Engineer: The target is acylphosphatase: MFIYFPFRFSSLLLVLFTLSMGSLKLLSTEFEVYGIVQGVFFRKYTQQEATRLGLKGWCMNTQAGTVKGVLEGDANKVADMKTWLQTKGSPQSRIDKTEFKNEKEIQKLTFDDFKIKR
The starting minibinder is: MTRMERLEAEARRIARRYARRYRGRLRRLRRRYGLSDFEMSRLKLEVAFAAQAEFLGRYGRLIRSRRELNELEDIIGDELAKI

Folding the sequences together gives this model.
Amino acid sequence: MFIYFPFRFSSLLLVLFTLSMGSLKLLSTEFEVYGIVQGVFFRKYTQQEATRLGLKGWCMNTQAGTVKGVLEGDANKVADMKTWLQTKGSPQSRIDKTEFKNEKEIQKLTFDDFKIKR
Amino acid sequence: MTRMERLEAEARRIARRYARRYRGRLRRLRRRYGLSDFEMSRLKLEVAFAAQAEFLGRYGRLIRSRRELNELEDIIGDELAKI
Repeated sequence: MFIYFPFRFSSLLLVLFTLSMGSLKLLSTEFEVYGIVQGVFFRKYTQQEATRLGLKGWCMNTQAGTVKGVLEGDANKVADMKTWLQTKGSPQSRIDKTEFKNEKEIQKLTFDDFKIKR
Repeated sequence: MTRMERLEAEARRIARRYARRYRGRLRRLRRRYGLSDFEMSRLKLEVAFAAQAEFLGRYGRLIRSRRELNELEDIIGDELAKI
């Protein structure tokens, strides 16, 4: 009786497919966060969260009272950071909205850390 | 001394007081619970926020712009990141 491990191949293919869908793609996106986001350590909390997720880029305060920046990294971690920037932020912040633009796949990171620009 | 120079000096003074008060407590928490660098950085930022709340309660009405507020936030945050 020929037992051709169809169950193990199906599970392996599912794992490999799942890994390839998330772990091999690098994204870059620009962001801008609106609300009460200056004077509440928003940039430092953003830097800490991006660093925890292994993301690179930068953020800064704008003269319009927003925080803007760039995220680069693993697509799944970029998605997690986007959720954080839309819903959480720093403890005393109020996020009214967050915009993302110029999202694109990249072949390699262009930043080596996540910096606060002043 | 200008208004902004005084505000910067007071922000440093308050932040350094909070740093002295909490440095030992944070080191004990790190040892007792094996806290990561991320967890320690988060706790230091909680102390920075407390220092800023005191500073703004005493001097906030003297701040004339978002630019000044952001500079003073940077001073306080930088002092607490050192501990």

Analyst: All structures here are computed, and each effect on binding is a prediction from how a model rates the interface, not a measurement.

Engineer: What does Q52D do in the binder's second helix?

Analyst: It is predicted to destabilize the complex. Glutamine hydrogen-bonds to the backbone of target G39 and rests against target F41. Aspartate keeps only the F41 contact, so the missing bond is the likely cost.

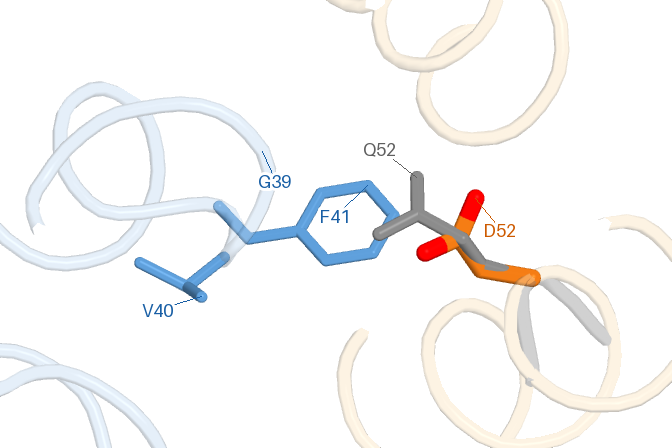
Q52D near target G39, V40 and F41, with the old side chain gray, the new one orange and target residues blue. The close-ups each come from a single predicted structure, whose polar contacts are dashed; the text counts only contacts that most of the models share.

Engineer: And R66Y, in the third helix?

Analyst: It ties by the score, so arginine stays. Tyrosine gives up hydrogen bonds to target Q38 and the Q63 backbone, but still lies against Q38 and G65 and adds A64. That packing may compensate.

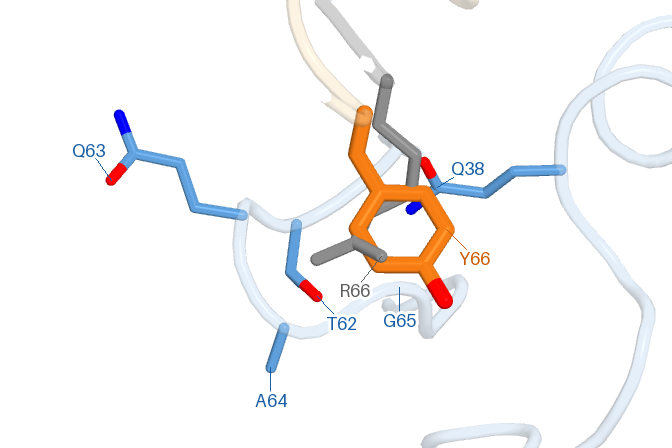
R66Y beside target Q38 and T62 through G65.

Engineer: How does D78F fare, farther along that helix?

Analyst: It underperforms badly in silico. Aspartate forms salt bridges with target K44 and R118, whereas the variant yields no reliable pose. An oily ring probably suits this positively charged patch poorly.

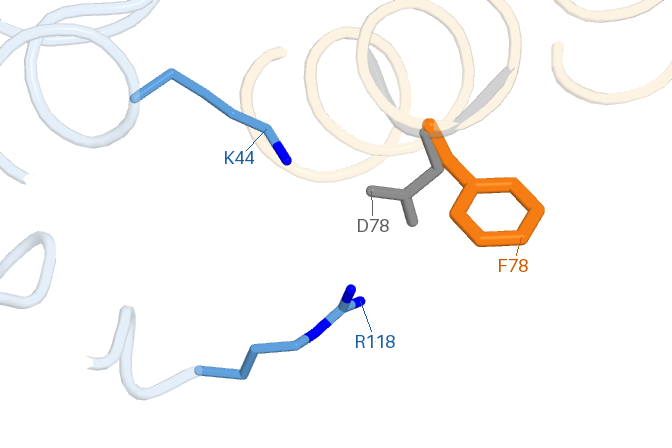
D78F with target K44 and R118.

Engineer: What about R66H?

Analyst: It is inferior by the score. Histidine keeps the bond to the target's Q63 backbone and the G65 contact but loses Q38 entirely. Since tyrosine retains Q38 packing, reaching that residue may matter in this design.

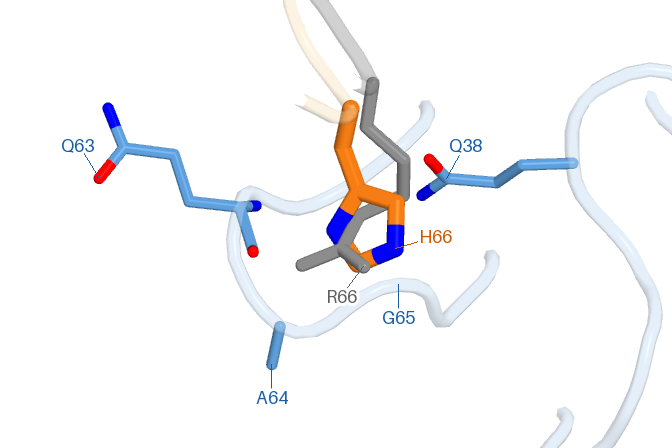
R66H with target Q38, Q63, A64 and G65.

Engineer: What happens with N70D, one turn away?

Analyst: It is predicted to diminish binding sharply. Asparagine hydrogen-bonds to target Q38 and N61; aspartate keeps N61 and meets R43 but drops Q38. Binder E73 also loses its bonds to the target's V40 and F41 backbone. Replacing an amide, which can donate and accept hydrogen bonds, seems to disturb the surrounding network.

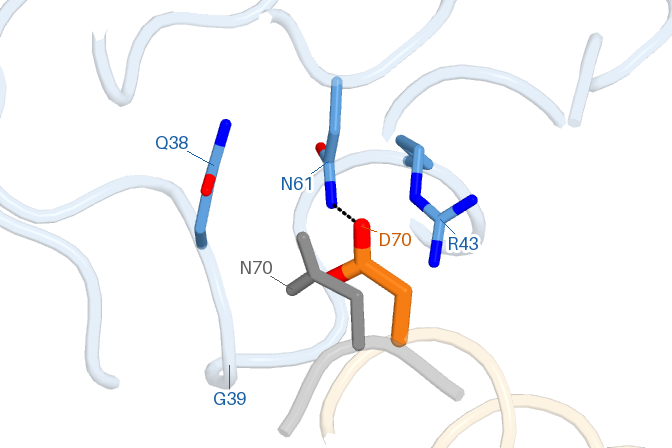
N70D among target Q38, G39, R43 and N61.

Engineer: How does L45Y compare, back in the second helix?

Analyst: Predicted binding is essentially unchanged, and leucine stays. Both side chains nestle against target F41, K44 and Y45, so this surface apparently has room for a ring.

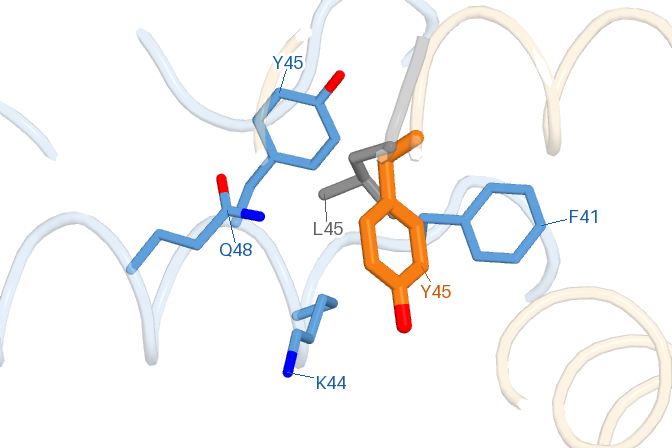
L45Y against target F41, K44, Y45 and Q48.

Engineer: And N70R?

Analyst: It is far inferior by the score, with no dependable pose. Arginine is probably too long to reproduce asparagine's bonds to target Q38 and N61, and it brings positive charge near target R43.

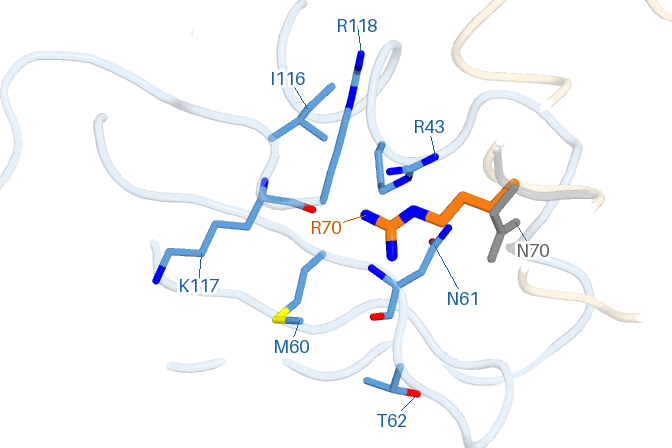
N70R laid onto the earlier design's pose, near target R43, N61 and R118.

Engineer: What does the Q52N round show?

Analyst: It is predicted to stabilize the complex and becomes the running best. Unlike aspartate, asparagine preserves both the bond to the target's G39 backbone and the F41 contact, suggesting that an amide donor matters. Elsewhere, binder F38 gains target T51, hydrogen bonds around target Q48 rearrange, and binder R66 loses its Q63 bond. The shorter side chain may seat the helix better.

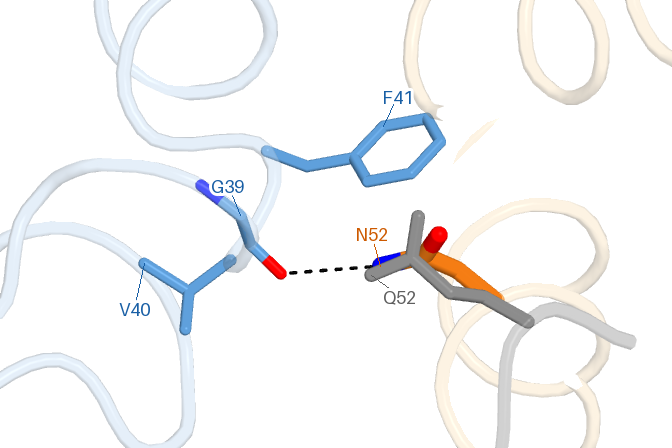
Q52N beside target G39, V40 and F41.

Engineer: On that background, what does L45M do?

Analyst: It underperforms by a wide margin in silico. Methionine keeps target F41, K44 and Y45 but loses Q48, which leucine now reaches, and binder F38 loses target T51. Its flexibility may hurt where leucine and tyrosine hold their shape, though the contacts hardly explain so large a drop.

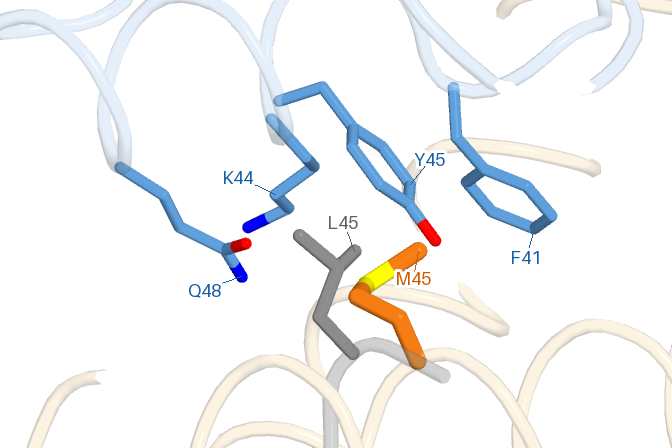
L45M with target F41, K44, Y45 and Q48.

Engineer: What about E73Q, in the third helix?

Analyst: It is predicted to destabilize the complex severely. Glutamine retains glutamate's hydrogen bonds to the target's G39 and F41 backbone but cannot form the salt bridge with R43. With the shape so similar, charge looks decisive.

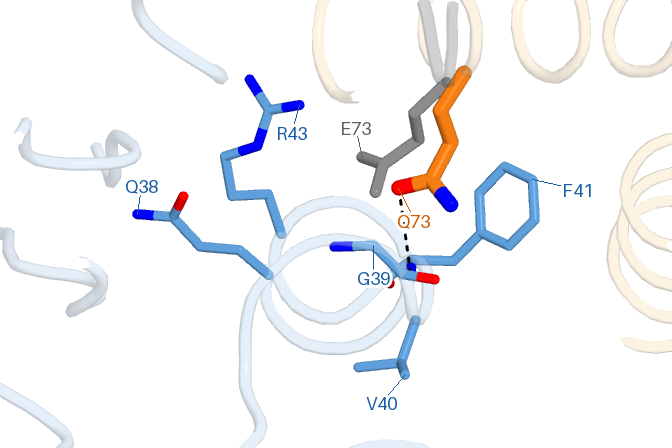
E73Q beside target Q38 through F41 and R43.

Engineer: And E73L?

Analyst: Predicted binding diminishes greatly, and no credible pose emerges. Leucine can neither pair with target R43 nor hydrogen-bond to the loop backbone, presumably leaving those polar groups unsatisfied.

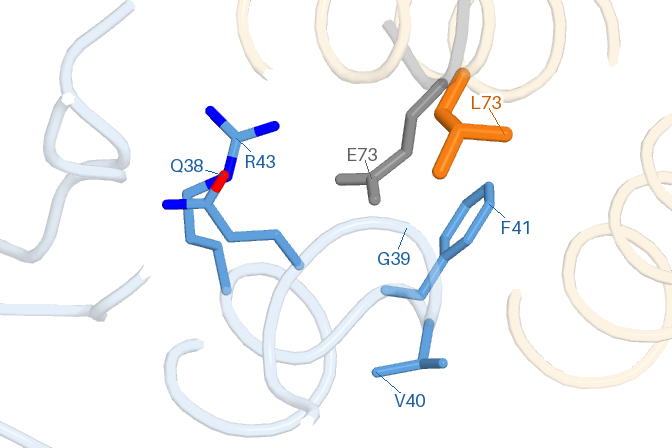
E73L laid onto the earlier design's pose, near target Q38 through F41 and R43.

Engineer: How does F49A fare, in the second helix?

Analyst: It outperforms the running best in silico and replaces it. Phenylalanine touches target V40, F41, Y45, P91 and Q92, while alanine keeps only Y45. Binder N70 gains a bond to the target's G39 backbone, although binder D78 loses its salt bridge with target R118. Removing the ring may let the helices settle better against the loop, so more contact is not always preferable.

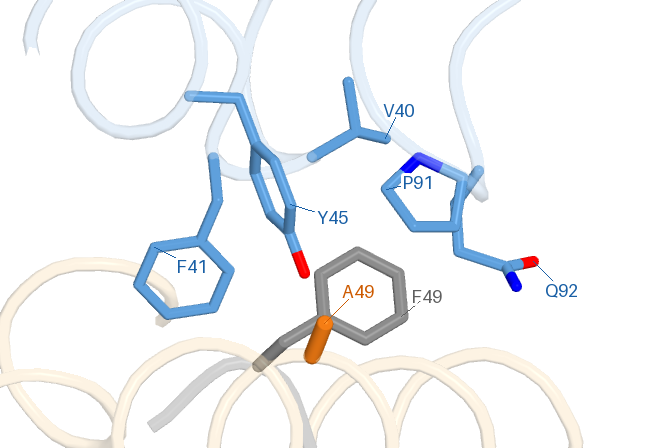
F49A with target V40, F41, Y45, P91 and Q92.

Engineer: What about its neighbor, with A48K?

Analyst: That is far inferior by the score and gives no trustworthy pose. Alanine sits against target F41. Lysine likely crowds that ring while placing positive charge near target K44.

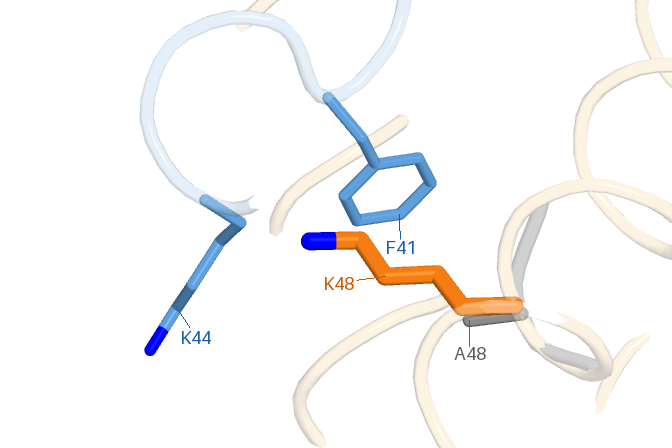
A48K laid onto the earlier design's pose, with target F41 and K44.

Engineer: What does E73R do?

Analyst: It is predicted to destabilize the complex drastically, again without a reliable pose. Glutamate bonds to the target backbone from G39 to F41 and pairs with R43, which arginine would be expected to repel. Together with glutamine and leucine, this points to a need for negative charge.

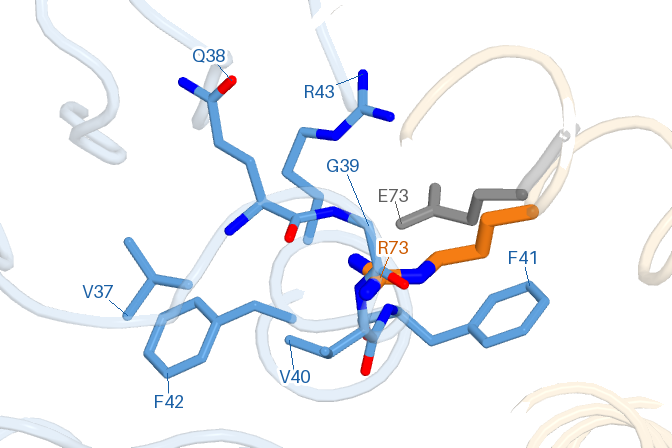
E73R laid onto the earlier design's pose, beside target V37 through R43.

Engineer: And R42K, in the second helix?

Analyst: It performs about equally in silico, so arginine remains. Both lean on target Q48. Lysine avoids arginine's close approach to the like-charged target R52, with no evident benefit.

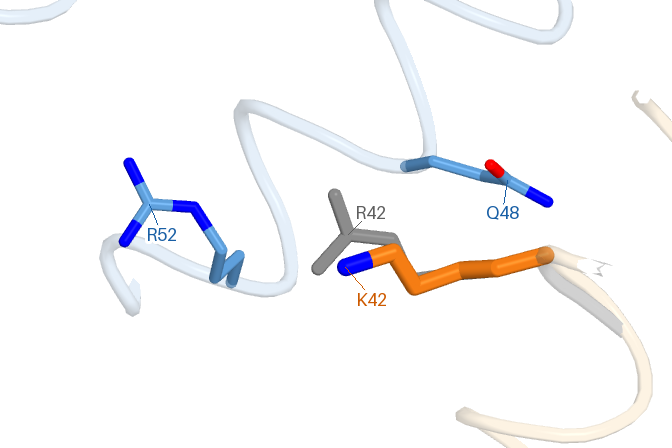
R42K with target Q48 and R52.

Engineer: What happens with I76A, in the third helix?

Analyst: It is predicted to diminish binding substantially. Isoleucine presses against target F41, which alanine only grazes, and binder N70 loses its bond to the target's G39 backbone. Hydrophobic bulk here probably supports the ring and steadies the loop.

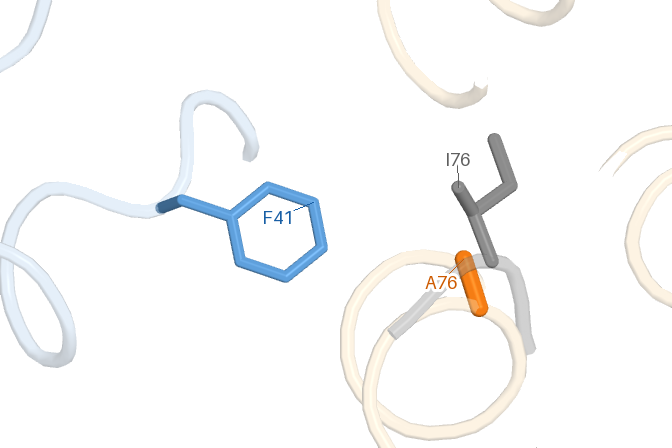
I76A next to target F41.

Engineer: How about E39Q, in the second helix?

Analyst: It is predicted to boost binding and becomes the running best. Neither side chain makes lasting contact with the target. Nearby, binder R42 gains packing on target Y45 and no longer sits close to target R52. The effect seems indirect, and the contacts leave its cause uncertain.

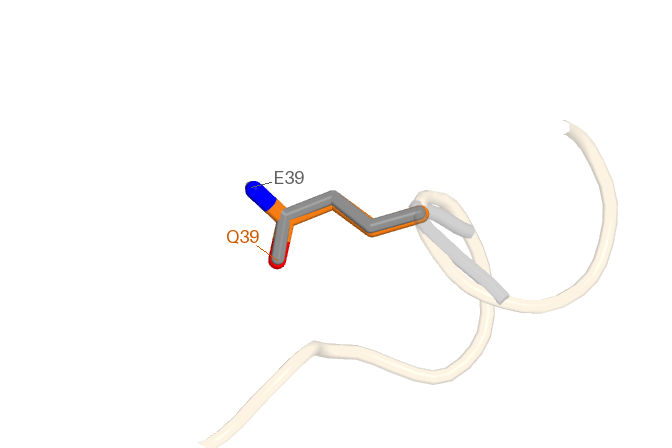
E39Q, with no target residue close enough to be drawn.

Engineer: And A48I?

Analyst: It underperforms heavily in silico. Isoleucine still touches target F41, but binder L45 loses that ring, and binder R42 and E46 lose target Y45. Extra bulk probably pushes the helix away, which would also fit the lysine result.

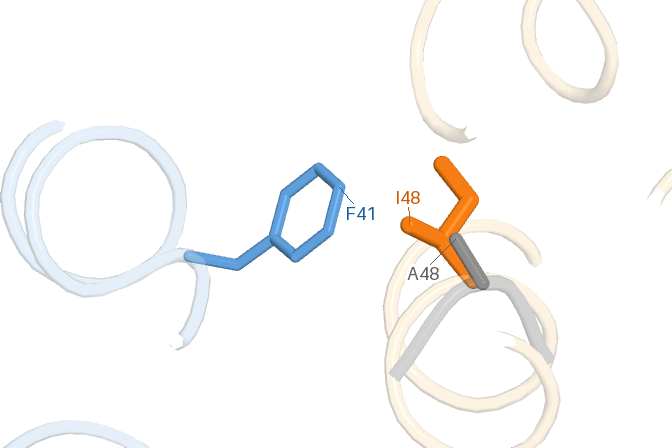
A48I against target F41.

Engineer: Which design comes out best overall?

Analyst: The one carrying E39Q+F49A+Q52N, which is far superior to the start by the score and has a confidently predicted interface: MTRMERLEAEARRIARRYARRYRGRLRRLRRRYGLSDFQMSRLKLEVAAAANAEFLGRYGRLIRSRRELNELEDIIGDELAKI

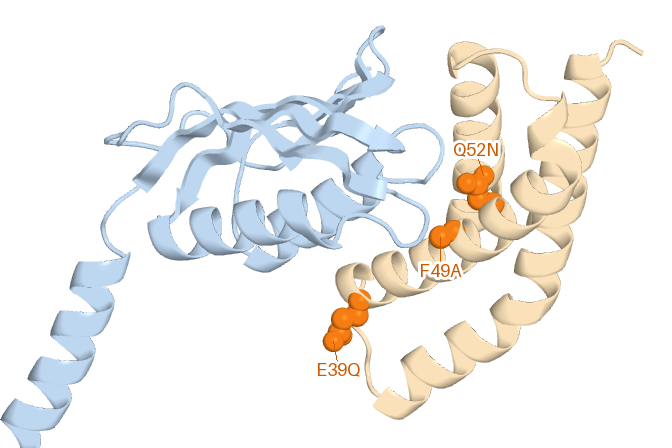
The final complex, with the target pale blue, the binder pale orange and side chains that differ from the start as orange spheres.

Engineer: So what does this target want from a binder?

Analyst: The predictions favor polar partners for the target's Q38 to F41 loop. Binder E73 supplies negative charge for target R43 and bonds to the loop backbone. Asparagines at binder positions 52 and 70 bond to the target's G39 backbone, with N70 also engaging Q38 and N61.

Around target F41 and Y45, the favored binder surface is closely fitted: leucine at 45, isoleucine at 76 and small alanines at 48 and 49. Glutamine is preferred over glutamate at 39, for unclear reasons. There is some latitude, with lysine tolerated at 42 and tyrosine at 45 or 66.

In the binder, the predictions argue against removing the charge at 73, aspartate at 52 or 70, arginine at 70, bulk at 48, shrinking 76, methionine at 45, histidine at 66, and phenylalanine in place of the acid at 78.